# Mutating a minibinder against a Klenkia STAS domain

The target, a STAS domain-containing protein from Klenkia (possibly a single domain of it): MDDDDLPDLDAITSGSITVDGSTLVLAGDVDFALVNAWERSAQAVGDVERIDAERVTFMGSAGITLVIKIARAAEPRTVELVHPSRPALRPLQAMGVDKLLRVTP

The starting binder, 80 residues long: GPPPAEFFEALARGEVSEEELYRFKAEAMLAHIREYLPREEVDRLVQAARAAGGDPEALQRVMEEIDRAYKEALRRKRAQ

This is the structural model for those sequences.
């Protein structure tokens, strides 16, 4: 209900991408602006082992591309997608990207 | 749209061009959101993706438009 009823995601909700150890935490509106800013910041990350998408409210095509890049960079290790919200999981499943990951509800 | 295992295996081997990846993303996303949008809007977005061809800036604009339509469709569905 709460995430489903946000009426203006672009105007009042911002997203975030943060590193917590080997976990990449995605939250809120994962759109082109957020992903581009994160990539421009050149933040150093260790080997990502997990993507936490519990608090994602929107996963756009830029976010999906980022997930694909992370999954590929980790090969042959399989990155875990932990607690993905419905807005995160549905588009990943539609594109088959969930098959590159180990999904933990 | 084209699934899954063979496409991602080719992608991992570096055998997928950026145009092929873009086309896959646009088609998969449109197929996913088709049930939320009028057919005319889906058809228009498909034609926009085709018209973009290999032009990177045009491809970017089409993907941004698809994302906007998807976000609005998701918001509308959840408000009902």
């Amino acid at each position: 209900m709460d995430d489903d009823d946000l009426p203006d995601l672009d105007a009042i909700t911002s997203g975030s991408i943060t590193v917590d150890g080997s976990t990449l935490v995605l939250a809120g509106d994962v759109d082109f602006a957020l992903v581009n800013a994160w990539e421009r910041s050149a933040q150093a990350v260790g080997d990502v082992e997990r993507i936490d998408a519990e608090r994602v409210t929107f996963m756009g095509s830029a976010g999906i591309t980022l997930v694909i890049k992370i999954a590929r960079a980790a090969e042959p290790r399989t990155v875990e997608l932990v607690h993905p919200s419905r807005p995160a999981l549905r588009p990943l499943q539609a594109m088959g990207v969930d098959k590159l990951l180990r999904v933990t509800p | 749209g084209p699934p899954p295992a063979e496409f991602f295996e080719a992608l991992a081997r570096g055998e997928v061009s950026e145009e092929e990846l873009y086309r896959f993303k646009a088609e998969a996303m449109l197929a996913h959101i088709r049930e939320y949008l009028p057919r005319e809007e889906v058809d228009r977005l498909v034609q926009a993706a085709r018209a973009a061809g290999g032009d990177p800036e045009a491809l970017q604009r089409v993907m941004e438009e698809i994302d906007r339509a998807y976000k609005e469709a998701l918001r509308r569905k959840r408000a009902q």

The site combines helices and loops. On the target's helices, Pro91, Ala94, Met95, Val97 and Leu100 offer a nonpolar surface to binder helices 1 and 2. Binder helix 4 meets a more mixed region, where the rings of target Phe32 and Phe58 lie alongside Ser61 and the acidic Asp29.

All structures and binding effects here are computed, and only experiments could confirm them. Each step mutates the best design so far, the incumbent, and is compared with it.

## 1. Ala12Lys and Ala79Met

The first step makes Ala12Lys and Ala79Met: predicted binding holds. In helix 1, Ala12 only grazes target Arg72 and Glu75. Lysine rests against Glu75 but forms no salt bridge, despite their opposite charges. Binder position 79 has no lasting contact either way. The starting design remains the incumbent.

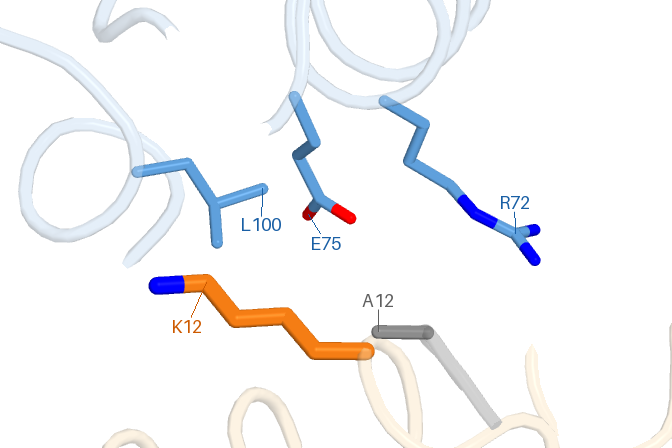
Ala12Lys near target Arg72, Glu75 and Leu100, with the old side chain gray, the new one orange and target residues blue. The close-ups each come from a single predicted structure, whose polar contacts are dashed; a bond that most other predictions lack is treated as absent in the text.

## 2. Lys71Arg

Where Lys71Arg is made, the binder's modelled affinity is preserved. Lys71, in helix 4, forms a salt bridge with target Asp29 and leans on Phe58. Arginine keeps both and also pairs with target Asp31, as its broad charged group allows. The extra pairing brings no clear advantage, and the mutation is not kept.

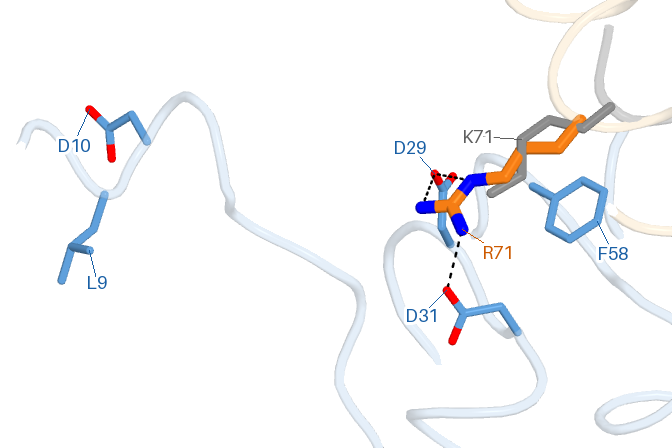
Lys71Arg with target Asp29, Asp31 and Phe58.

## 3. Ala12Val and Asp67Glu

For binding to the target, Ala12Val with Asp67Glu is predicted to be highly detrimental. Asp67, in helix 4, fits against target Phe32 and Gly60 and hydrogen-bonds to both the backbone and side chain of Ser61. The variant cannot be placed reliably, so its contacts are unknown. Glutamate's extra length may spoil that fit, although valine, a poorer helix former than alanine, could contribute. Both are discarded.

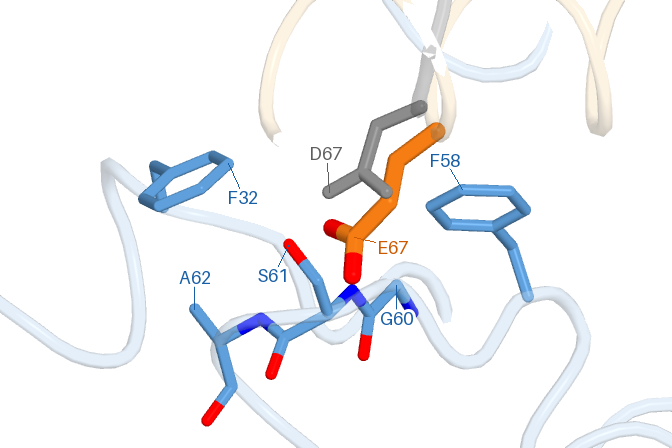
Asp67Glu, with the variant laid onto the earlier pose, near target Phe32, Gly60 and Ser61.

## 4. Gln60Ile and Glu64Asn

The variant with Gln60Ile and Glu64Asn is expected to bind more weakly than the incumbent. Helix 4 loosens around target Phe32: Ile60 loses glutamine's faint contact, the shorter Asn64 only brushes the ring, and binder Asp67 no longer rests on it. Poorer coverage of this ring plausibly explains the result, and the pair is dropped.

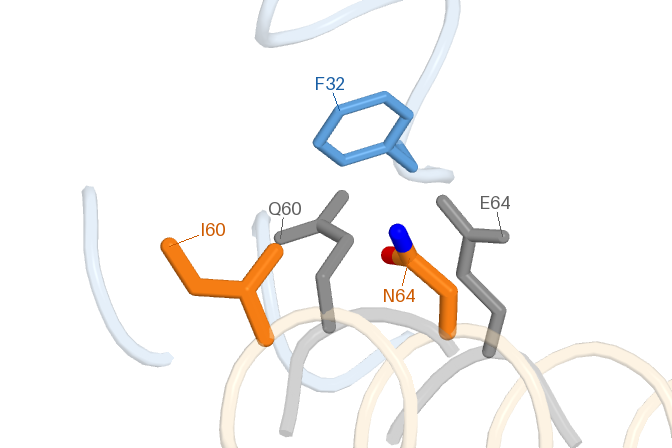
Glu64Asn and Gln60Ile beside target Phe32.

## 5. Lys25Met

This step concerns Lys25Met: computed binding improves. Lys25, in helix 2, hydrogen-bonds to target Thr65 and touches Met95. Methionine gives up that bond and lies against both Ile64 and Met95, while binder Leu21 now reaches target Thr65. A flexible, uncharged chain probably suits this nonpolar patch because it avoids the cost of burying a charge. The variant becomes the incumbent.

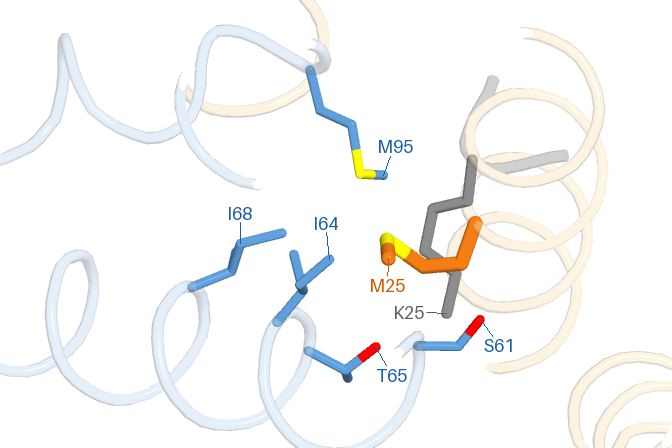
Lys25Met among target Ile64, Thr65 and Met95.

## 6. Met63Leu and Lys71Arg

Where Met63Leu and Lys71Arg are made together, predicted affinity climbs. Both helix 4 positions keep their target partners, Phe32 and Ser61 for position 63, and Asp29 and Phe58 for position 71, so the contacts do not explain the gain. Arginine alone is neutral in step 2, which hints at leucine or the combination, though the background has since changed. Both carry forward.

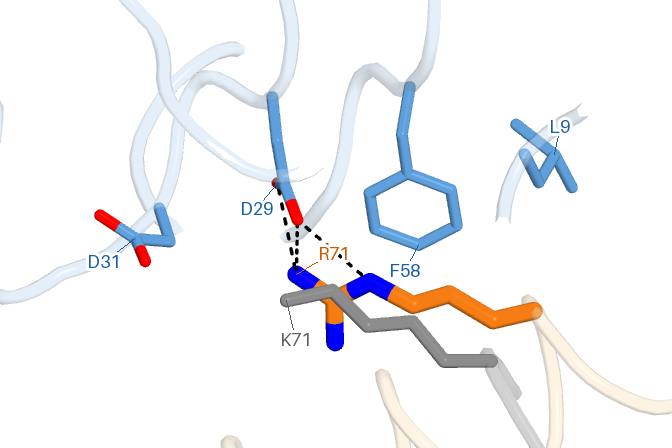
Lys71Arg near target Leu9, Asp29, Asp31 and Phe58.

## 7. His32Phe and Gly54Asp

For modelled binding, His32Phe with Gly54Asp is beneficial. In helix 2, the binder's new Phe32 retains histidine's contacts with target Pro91 and Ala94 and adds Met1 and Leu6. A nonpolar ring seems a better match for these neighbors. Asp54 sits in a binder loop without a stable target contact, but an indirect contribution cannot be excluded. Both join the incumbent.

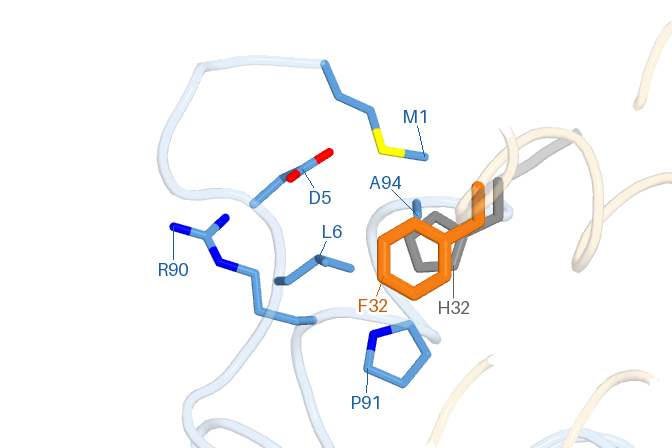
Binder His32Phe with target Met1, Leu6, Pro91 and Ala94.

## 8. Leu63Met and Tyr70Ala

The variant with Leu63Met and Tyr70Ala is predicted to show weaker binding than the incumbent. Met63 keeps leucine's partners, and Ala70, also in helix 4, still touches target Phe58, though a methyl group offers much less surface than a ring. The binder shifts, breaking the salt bridge from its Glu18 to target Lys69. Either the missing ring or the return to methionine could be responsible, and neither mutation is kept.

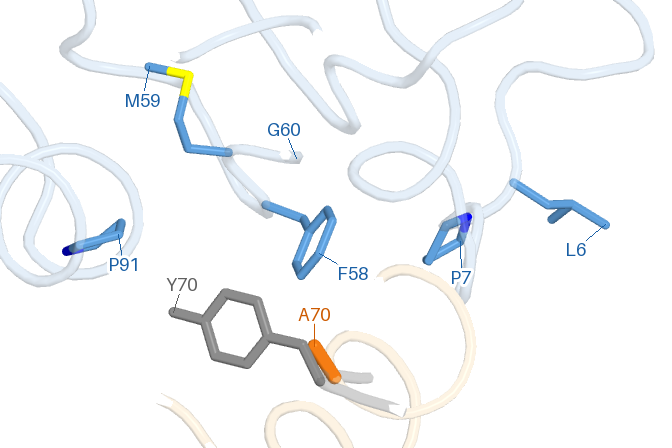
Tyr70Ala near target Phe58, Met59 and Gly60.

## 9. Ala31Pro

Here the mutation is Ala31Pro: predicted binding holds. Ala31, in helix 2, only skims target Met1, and proline finds no regular partner. The binder repositions, with Leu11 leaving target Arg72 while Phe8 reaches target Ile68. Such exchanges may offset each other, and the incumbent stays.

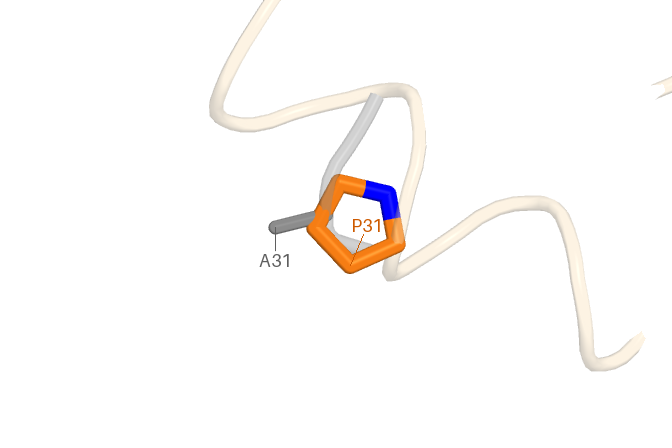
Ala31Pro, with no target residue near enough to draw.

## 10. Ala28Pro and Arg75Asp

Where Ala28Pro and Arg75Asp are made, computed affinity falls steeply. Pro28 still touches target Met95, but Asp75, in helix 4, loses arginine's contact with target Leu9, and the binder moves. Proline lacks the backbone hydrogen needed for helical bonding and may distort helix 2. Aspartate also puts a negative charge near the target's acidic N-terminal stretch. Both are rejected.

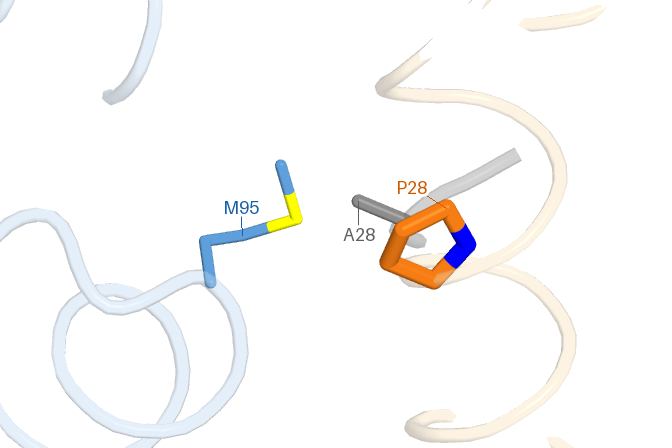
Ala28Pro beside target Met95.

## 11. Ala73Val and Arg75Thr

For binding to the target, Ala73Val with Arg75Thr is computed to be detrimental. Binder position 73 loses its glancing contact with target Leu6, and position 75 lets go of target Leu9. Both new side chains branch next to the backbone, which may make helix 4 less stable. The incumbent is unchanged.

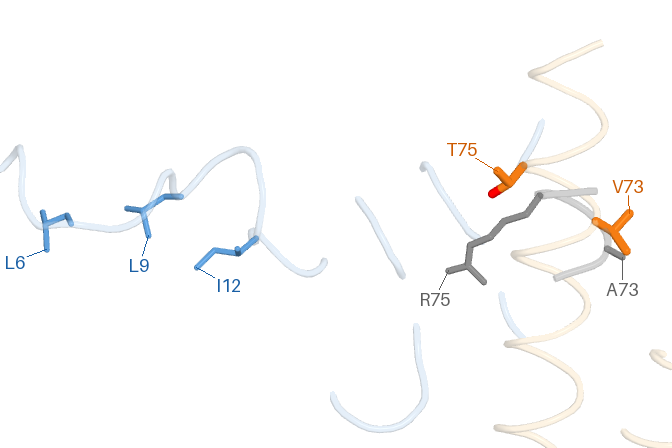
Arg75Thr and Ala73Val with target Leu6, Leu9 and Ile12.

## 12. Ala28Tyr

The Ala28Tyr variant is expected to bind on par with the incumbent. Tyrosine meets target Met95 just as alanine does, and finds no further partner despite its size. This position apparently has room for bulk without rewarding it, so alanine stays.

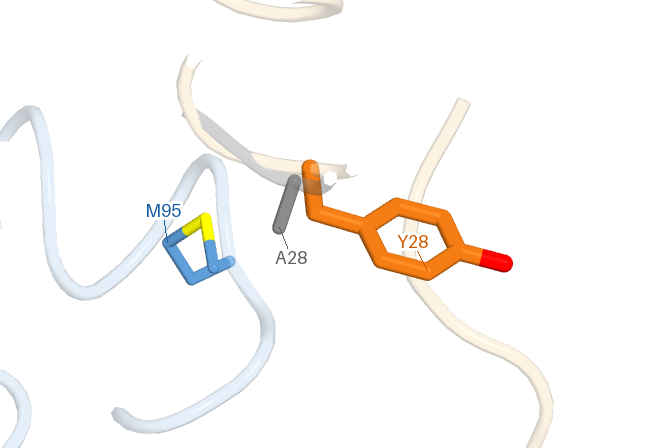
Ala28Tyr beside target Met95.

## 13. Leu11Lys

This step examines Leu11Lys: modelled binding worsens. Leu11, in helix 1, nestles against target Ile68 and Arg72 and hydrogen-bonds to Arg72 through its backbone. Lysine sustains none of this, and the binder shifts. Replacing a nonpolar side chain with a positive one beside an arginine is a likely cause. Leucine is retained.

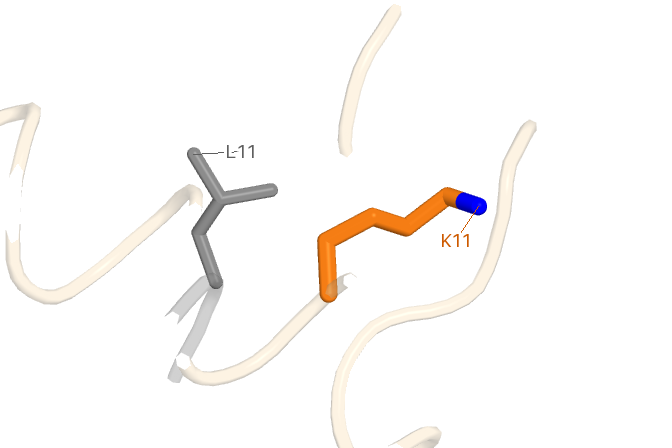
Leu11Lys, with the old binder laid onto the new pose and no target residue near enough to draw.

## 14. Leu21Phe and Ala28Gly

Where Leu21Phe and Ala28Gly are made, predicted affinity climbs. In helix 2, Phe21 keeps target Thr65 and Ile68 but releases Lys69, while Gly28 scarcely reaches target Met95. The binder resettles, bringing its Phe8, Phe24 and Met29 onto target Ile68, Met95 and Ile64, respectively. A larger residue at one position and a smaller one at the other may seat the helix better, though their effects cannot be separated. Both carry forward.

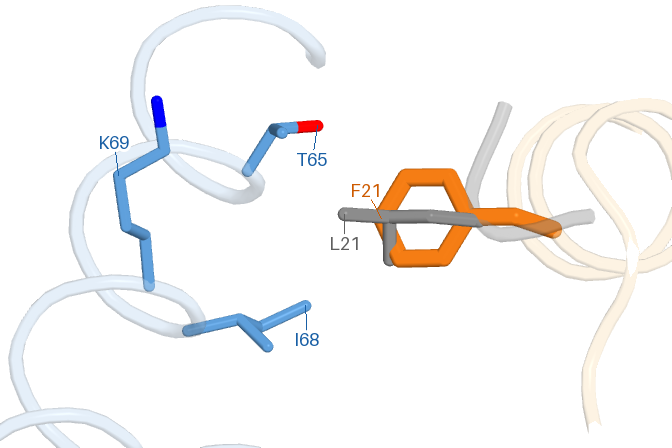
Leu21Phe with target Thr65, Ile68 and Lys69.

## 15. Met25Phe and Leu63Arg

For computed binding, Met25Phe with Leu63Arg is detrimental. Both keep their old partners, with Phe25 adding target Ile68 and Arg63 a hydrogen bond to target Thr65. However, binder Phe21 loses Ile68, and binder Arg71 loses its salt bridge to target Asp31. The rigid ring may crowd its neighbor, or the arginine may be costly to bury. The pair is dropped.

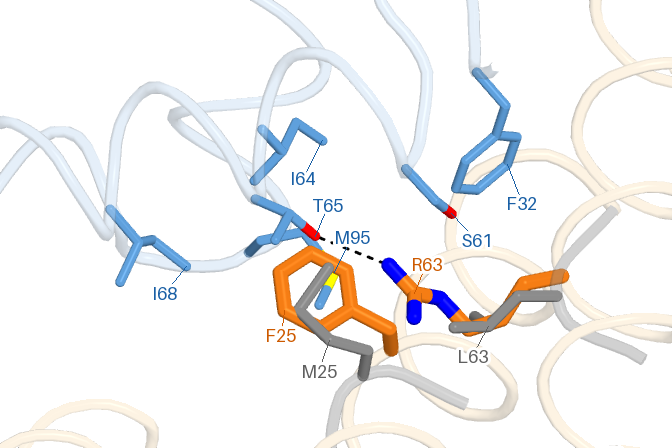
Met25Phe and Leu63Arg among target Phe32, Thr65, Ile68 and Met95.

## 16. Phe21Pro and Glu35Leu

The variant with Phe21Pro and Glu35Leu is predicted to bind far more weakly than the incumbent. Helix 2 loses its hold in two places: Pro21 leaves target Thr65 and Ile68, and Leu35 cannot reproduce glutamate's salt bridge with target Arg90. Between them, binder Met29 comes off target Ile64 and Met95. Either mutation could account for much of the decline, and neither is kept.

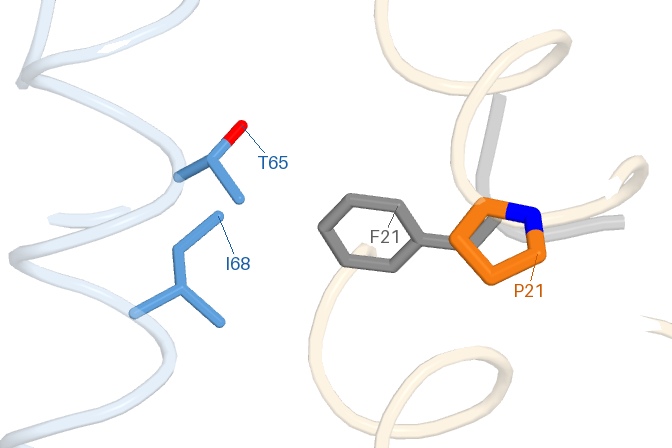
Phe21Pro near target Thr65 and Ile68.

## 17. Gly28Pro and Arg78Gln

Here the mutations are Gly28Pro and Arg78Gln: modelled binding worsens sharply. Pro28 touches target Met95, but neighboring Met29 loses target Ile64 and Met95, consistent with a distorted helix. In helix 4, Gln78 gives up arginine's hydrogen bond to the backbone of target Thr57. Since tyrosine is tolerated at position 28, any harm from proline probably comes from its backbone rather than its size. The incumbent stays.

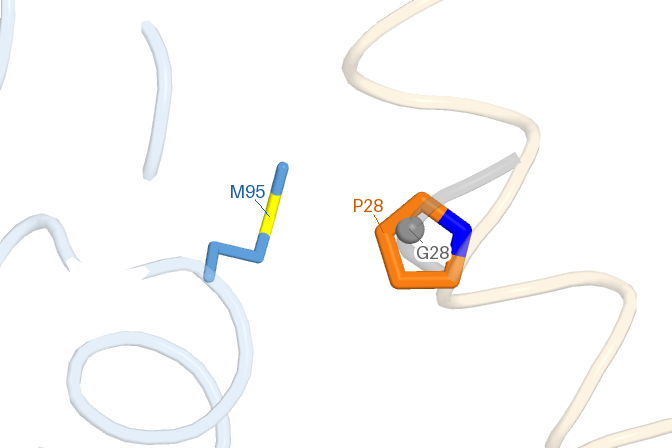
Gly28Pro beside target Met95.

## 18. Phe8Gln and Leu11Gln

Where Phe8Gln and Leu11Gln are made, predicted affinity plunges. Binder Phe8 sits among target Ile68, Gly96, Val97 and Leu100, and Leu11 holds target Arg72. Neither glutamine maintains a contact, presumably because polar amides gain little by leaving water for this largely nonpolar surface. Both are rejected.

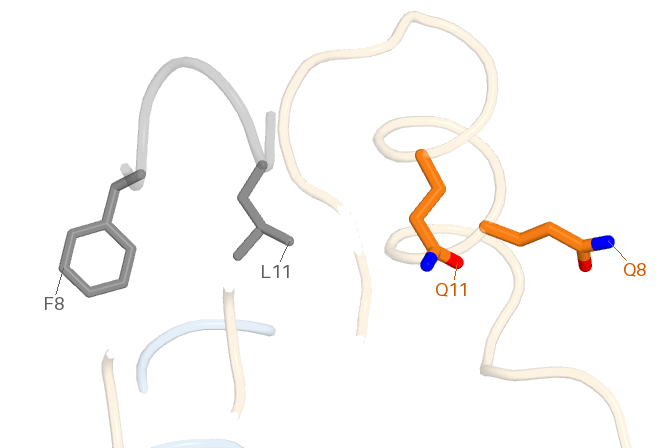
Phe8Gln and Leu11Gln, with the old binder laid onto the new pose and no target residue near enough to draw.

## What this target wants

The best design is the one from step 14. It carries Leu21Phe, Lys25Met, Ala28Gly, His32Phe, Gly54Asp, Met63Leu and Lys71Arg. Its interface is modelled with confidence, and it is predicted to bind far better than the starting design.

Its sequence: GPPPAEFFEALARGEVSEEEFYRFMAEGMLAFIREYLPREEVDRLVQAARAAGDDPEALQRVLEEIDRAYREALRRKRAQ

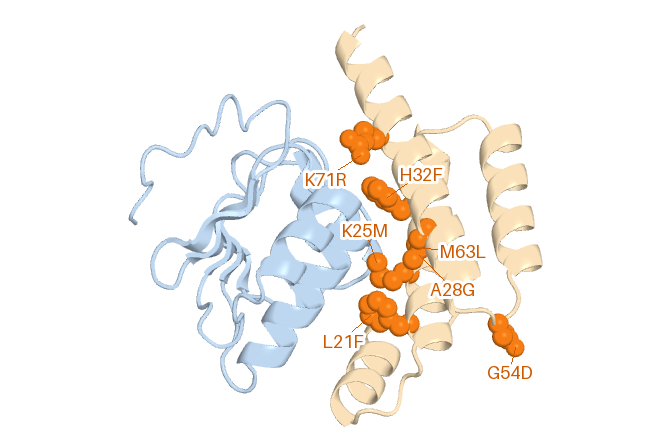
The final complex, with the target pale blue, the binder pale orange and side chains that differ from the start as orange spheres.

The predictions favor a nonpolar face on binder helices 1 and 2. Phe8, Leu11, Phe21, Phe24, Met25, Met29 and Phe32 cover the target around Ile64, Ile68, Arg72 and the stretch from Pro91 to Leu100. At binder position 25, methionine fares better than lysine. Position 28 accepts small or large side chains, with glycine favored in company with Phe21.

Along helix 4, the predictions favor a mix of packing and well-placed polar groups. Binder Glu64 covers target Phe32, the short Asp67 bonds to target Ser61, and the Tyr70 ring meets target Phe58. Charged residues complete the interface, with binder Arg71 at target Asp29 and Asp31, Arg78 at target Thr57 and, from helix 2, Glu35 at target Arg90.

The predictions argue against polar residues at binder positions 8 and 11, proline at 21 or 28, a longer side chain at 67 and shorter ones at 64, 70 or 75. Most of these cautions come from paired mutations, so their individual effects remain uncertain. Judge any new contact together with what it displaces, since added contacts alone do not ensure stronger predicted binding.